# Shaping a nanobody against a DUF4440 protein

The surface this nanobody covers is a patchwork of helices, strands and loops, where oily side chains lie among polar and charged ones. It belongs to a DUF4440 domain-containing protein from Pseudomonadota. The structures and outcomes described here are a model's predictions, plausible but never measured.

Target sequence: MLKNKIAYSALLIATFFISFNAHSEEARIENAEERQVMSLINKMTSSLQRGDIEKVMSTYEEGAIVMFEPGMALADREVSAQIFQEMAALKPEVTYSGHEVFIAGNIAMHISPWSMKGKTPDGQEVKQSGLSVAILRRQKDGDWKMIIDNPYASRLEN

Starting nanobody: QVQLVESGGGLVRPGGSLRLSCAASGSSVSDYSMGWYRQAPGKQRELVARILNDDVPFYADSVKGRFTISRDNAKNAVYLQMNSLKPEDTAVYYCNAAPRGGLLVQYWGQGTQVTVSS

Residues are numbered sequentially along each chain, without an antibody numbering scheme. Each candidate is made from the best design so far and compared with it.

## The CDR2 and CDR3 loops

The first candidate changes leucine 52 to tyrosine in the binder's CDR2. The model cannot place the starting design reliably, so Leu52 has no known partners. After this change, the binder is predicted to lose affinity. Its position remains uncertain, leaving no contacts to explain the loss, and leucine stays.

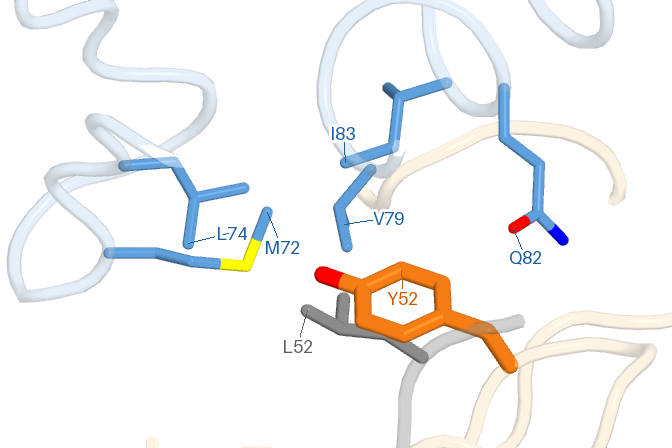
Leucine 52 to tyrosine near target Met72, Val79 and Ile83, with the old side chain in gray, the new one in orange and target residues in blue. Throughout, dashed lines are the polar contacts of just the one model drawn; some don't hold up in repeat predictions, and the text doesn't count them.

The next candidate changes glycine 102 to phenylalanine in CDR3, again with no dependable contacts beforehand. With this change, the binder is expected to bind far more tightly. It now settles into a definite position, with Phe102 against the target's Leu90, Met116, Gly118 and Val126. Glycine has no side chain to offer this oily patch, whereas a broad ring can cover it and probably anchors the loop. Phe102 is carried forward.

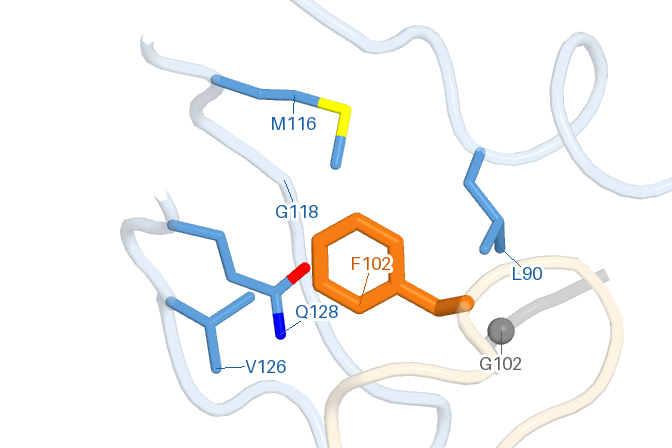
Glycine 102 to phenylalanine, with target Leu90, Met116, Gly118 and Val126.

Two changes come together next: leucine 52 to phenylalanine and phenylalanine 102 to isoleucine. Leu52 rests on the target's Met72 and Ile83, and Phe102 on the patch just described. What the pair does is reduce predicted binding. Phe52 adds target Val79, while Ile102 keeps Leu90 and Val126 and reaches Thr120 but leaves Met116 and Gly118. Poorer coverage at 102 or crowding at 52 could be responsible, and neither change is kept.

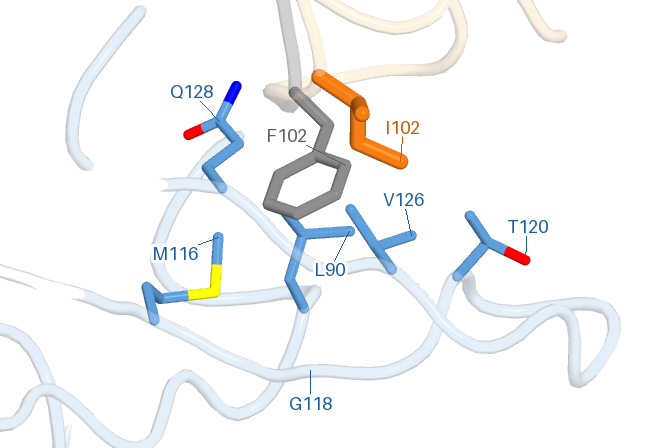
Phenylalanine 102 to isoleucine, with target Leu90, Met116, Thr120 and Val126.

Next door, the change is leucine 103 to phenylalanine, where the leucine touches only the target's Phe68. This pushes predicted binding upward. The ring keeps Phe68 and extends to Glu69, Met72 and Ile83, apparently filling a mostly hydrophobic space that leucine leaves partly open. Phe103 joins the best design so far.

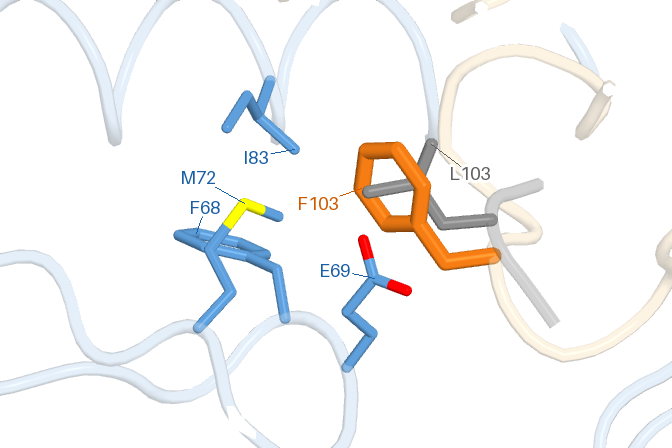
Leucine 103 to phenylalanine, with target Phe68, Glu69, Met72 and Ile83.

The following candidate pairs asparagine 53 to serine with leucine 104 to methionine. Asn53 lies against the target's Glu86, and Leu104 against its Gln128 and Tyr152. After both changes, the model shows a gain in affinity. Ser53 hydrogen-bonds to Glu86, and the longer, flexible Met104 adds target Pro70. Elsewhere, the binder's Gln44 gains a hydrogen bond to the backbone of target Asn158, while its Arg100 loses a salt bridge to Glu86. This candidate alone cannot apportion the credit, and both changes are kept.

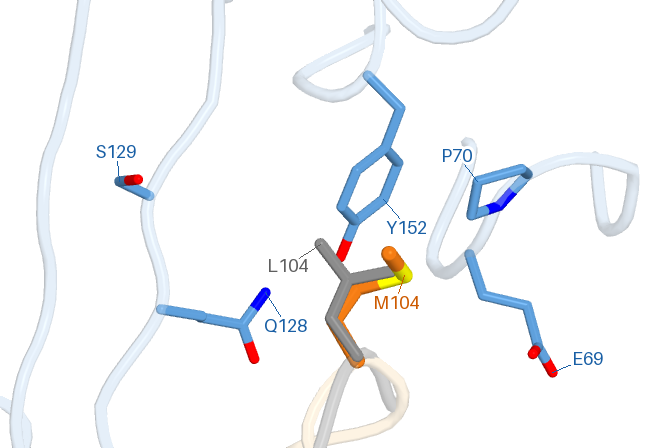
Leucine 104 to methionine, with target Pro70, Gln128 and Tyr152.

## Around the target's Met72 and Glu86

Glycine 101 to aspartate alters a CDR3 residue that only grazes the target's Ile83, Glu86, Met87 and Leu90. With aspartate here, the binder is expected to bind far less tightly, and the model can no longer place it with confidence. A negative charge beside Glu86 and among oily side chains is a likely cause, though the loop may also need glycine's small size or flexibility. Gly101 remains.

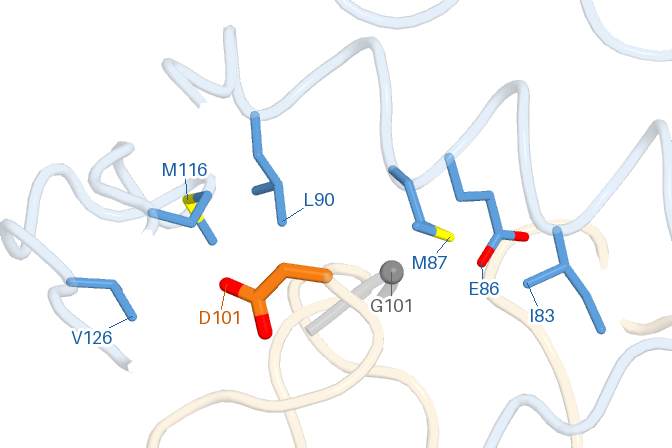
Glycine 101 to aspartate, with target Ile83, Glu86, Met87 and Leu90.

In CDR2, phenylalanine 58 to leucine replaces a ring lying on the target's Gly71, Met72 and Leu74. What this does is sharply reduce predicted binding. Leu58 makes only glancing contacts, the binder's Arg50 comes off Met72, and its Gln44 loses target Arg155 and Leu156. The binder's Asp54 also ends up near the like-charged Glu86. The flat ring seems to brace this whole side of the interface, so it stays.

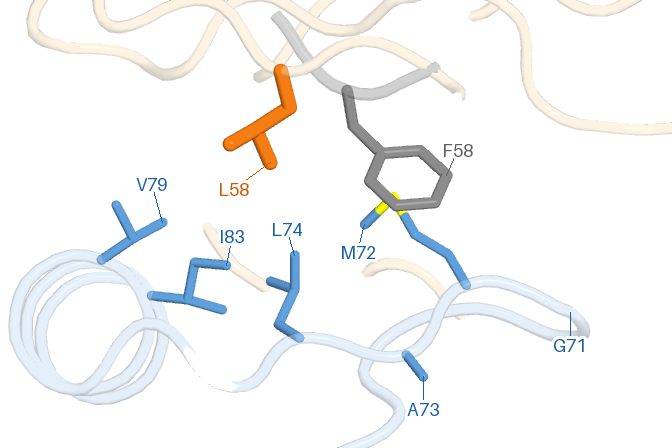
Phenylalanine 58 to leucine, with target Gly71, Met72 and Leu74.

The next candidate combines arginine 100 to alanine with phenylalanine 103 to tryptophan. Arg100 leans on the target's Glu86, while Phe103 sits among Phe68, Glu69, Met72 and Ile83. Together they push predicted binding steeply downward. The binder shifts, with Ala100 against Glu86 and Met87, and Trp103 leaving Phe68, Met72 and Ile83 for Pro70 and Tyr152. Tryptophan may be too large for the original space, but losing arginine could matter as much. Both changes are dropped.

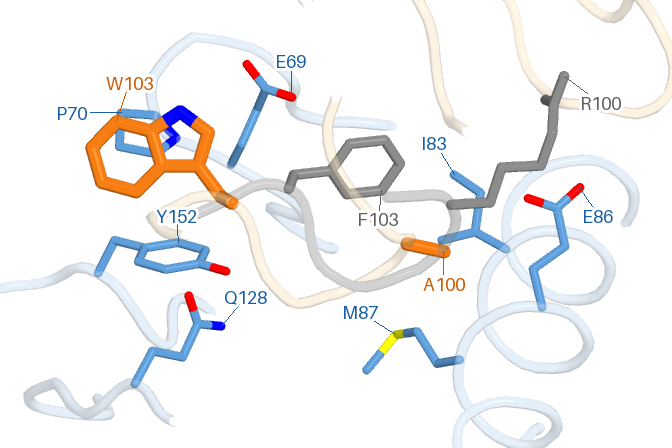
Arginine 100 to alanine and phenylalanine 103 to tryptophan, with target Glu69, Pro70, Glu86, Met87 and Tyr152.

## Either side of the CDR3 tip

Proline 99 to isoleucine changes a residue that merely brushes the target's Thr120. After this change, the binder is predicted to gain affinity. Ile99 itself makes only light contact with target Leu90 and Val126, but the binder's Phe102 now also reaches Met87, Pro92 and Lys117. The benefit is probably indirect: removing proline's backbone constraint may let the ring seat more fully. Ile99 is carried forward.

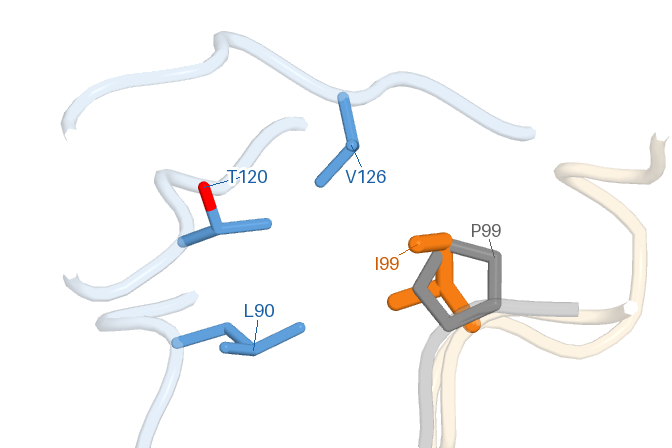
Proline 99 to isoleucine, with target Leu90, Thr120 and Val126.

Across the tip comes methionine 104 to tyrosine. Met104 touches the target's Pro70 and Tyr152 and makes a backbone hydrogen bond to Gln128. With tyrosine, the binder is expected to bind much more weakly. Tyr104 keeps that bond and Tyr152 but loses Pro70, and the binder's Gln44, Arg50 and Phe102 each give up contact too. A rigid ring seems to fit poorly where a pliable chain can adapt, and methionine is retained.

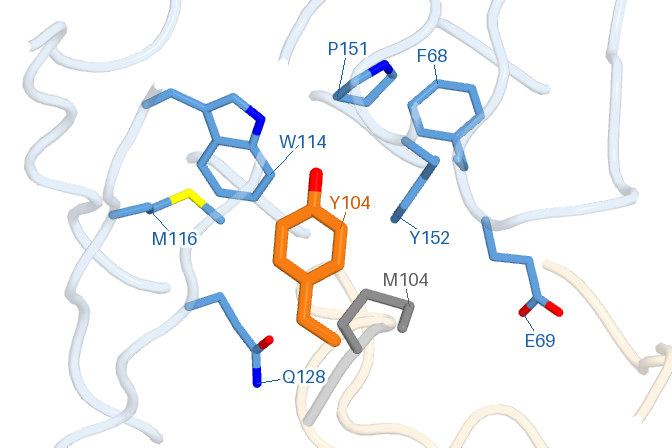
Methionine 104 to tyrosine, with target Gln128 and Tyr152 among the surrounding residues.

Arginine 100 to leucine now alters the binder residue leaning on target Glu86 by itself. What this does is cut predicted binding severely. The binder shifts, Leu100 moves onto the target's Glu69, Met72 and Ile83, and Phe102 loses Leu90, Pro92 and Met116. Both candidates lacking Arg100 move, which suggests that a long, positive side chain near Glu86 helps hold the loop in register. Arginine stays.

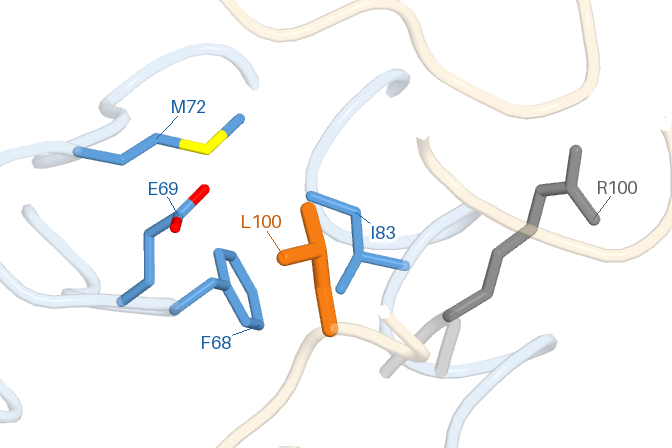
Arginine 100 to leucine, with the old binder laid onto the new pose beside target Phe68, Glu69, Met72 and Ile83.

## CDR2 beside the target helix

Leucine 52 to tyrosine returns, now in a well-placed binder whose Leu52 rests on the target's Met72 and Ile83. The change pushes predicted binding far downward. Tyr52 keeps both partners, adds Val79 and hydrogen-bonds to Glu69. However, the binder's Arg50 loses Met72, Phe58 loses Gly71, and Gln44 loses its bond to Arg155. The bulkier ring probably displaces its neighbors, consistent with the earlier aromatic candidates at 52. Leucine is kept.

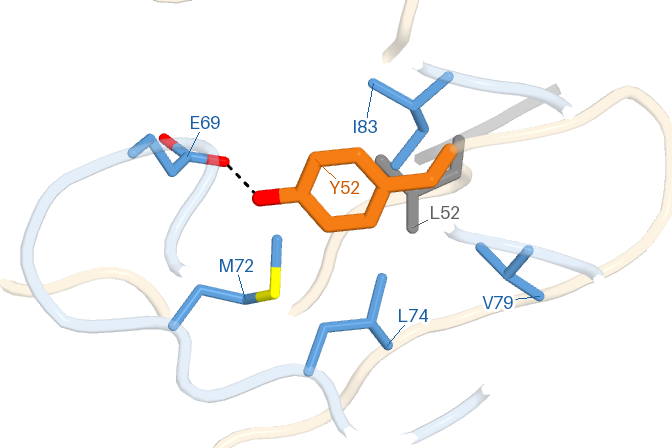
Leucine 52 to tyrosine, with target Glu69, Met72, Val79 and Ile83.

Serine 53 to asparagine restores the starting residue, replacing a serine that touches the target's Gln82 and hydrogen-bonds to Glu86. After this change, predicted affinity is about the same. Asn53 lies against Glu86 without the hydrogen bond, and the binder's Arg100 regains its salt bridge there. One interaction may compensate for the other, and the result hints that Met104 supplied the earlier paired gain. The best design so far keeps Ser53.

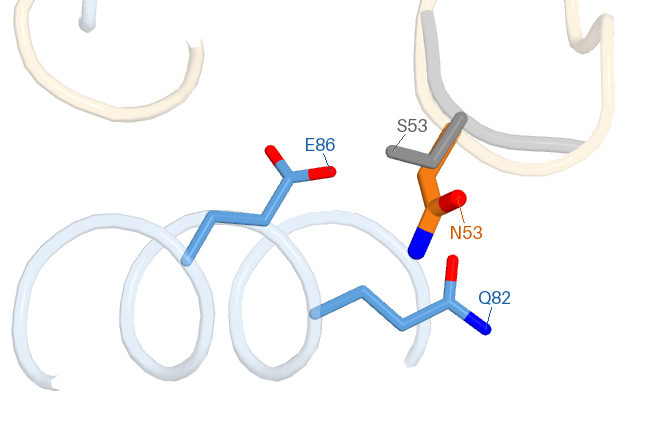
Serine 53 to asparagine, with target Gln82 and Glu86.

## The middle of CDR3

Phenylalanine 102 to glycine and phenylalanine 103 to leucine also restore starting residues. Phe102 covers the target patch around Leu90, Met116 and Val126, and Phe103 spans Phe68, Glu69, Met72 and Ile83. With both changes, the binder is expected to bind less tightly. Gly102 only skims Leu90 and Gln128, and Leu103 retains just Phe68. Lost hydrophobic contact is the likely reason, matching what each ring adds separately, so both phenylalanines stay.

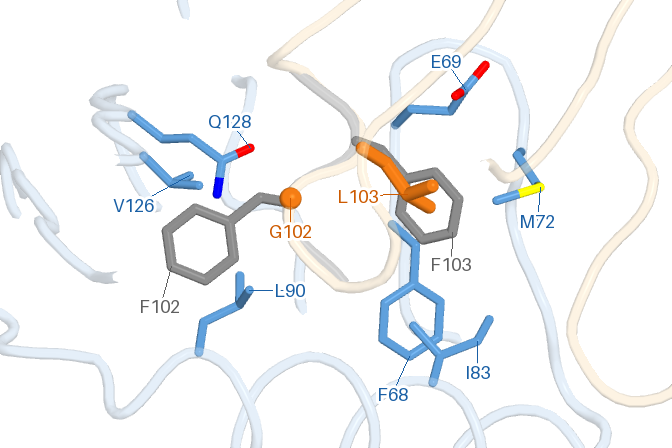
Phenylalanine 102 to glycine and phenylalanine 103 to leucine, with target Phe68, Met72, Ile83, Leu90 and Val126.

Glycine 101 to isoleucine puts an oily side chain where the binder lightly touches target Ile83, Glu86, Met87 and Gln128. What this does is greatly reduce predicted binding. Ile101 presses on Glu86 and Met87, the binder shifts, its Leu52 loses Ile83, and its Phe102 loses Pro92 and Met116. Since charged and oily replacements both fare badly, limited room or a need for glycine's flexible backbone is the likelier explanation. Glycine is retained.

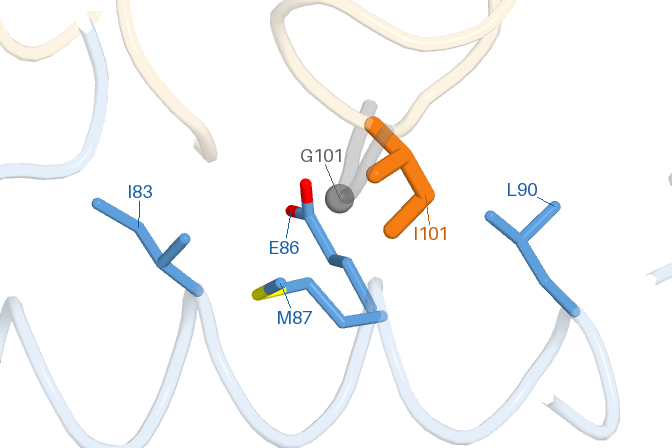
Glycine 101 to isoleucine, with target Ile83, Glu86, Met87 and Leu90.

## What this surface asks of a binder

The best design overall carries Ser53, Ile99, Phe102, Phe103 and Met104. Its interface is modelled with confidence, and it is predicted to bind far better than the start.

Final nanobody: QVQLVESGGGLVRPGGSLRLSCAASGSSVSDYSMGWYRQAPGKQRELVARILSDDVPFYADSVKGRFTISRDNAKNAVYLQMNSLKPEDTAVYYCNAAIRGFFMVQYWGQGTQVTVSS

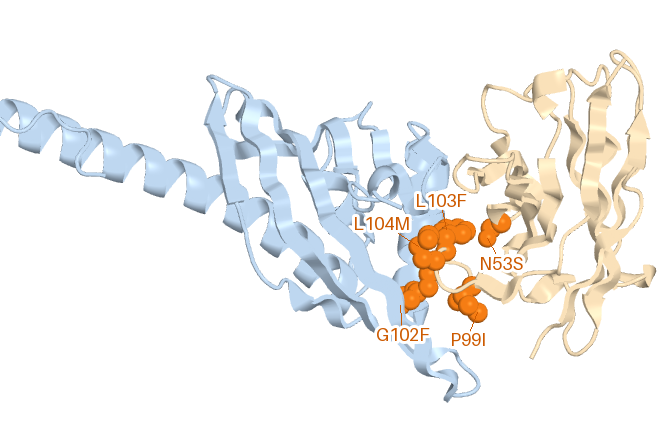
The whole final complex, with the target in pale blue, the binder in pale orange and the side chains that differ from the start as orange spheres.

The predictions favor three phenylalanines on the binder: Phe102 over the target's Leu90, Met116 and Val126, Phe103 among Phe68, Met72 and Ile83, and Phe58 across Gly71, Met72 and Leu74. Around them, the binder does best with glycine at 101, arginine at 100, isoleucine over proline at 99, flexible methionine at 104 and compact leucine at 52. Position 53 accepts serine or asparagine.

Polar contacts, not directly tested, complete the modelled interface. The binder's Tyr37 and Arg50 engage target Glu69, its Gln44 bonds to Arg155 and Asn158, and its Tyr107 bonds to Gln124.

The predictions argue against tyrosine at 52 or 104, added bulk or negative charge at 101, and leucine at 58 or 100. Tryptophan at 103 and isoleucine at 102 are suspect, though each appears only alongside another change. On this surface, a larger side chain seems to help when it fills open space and leaves its neighbors seated.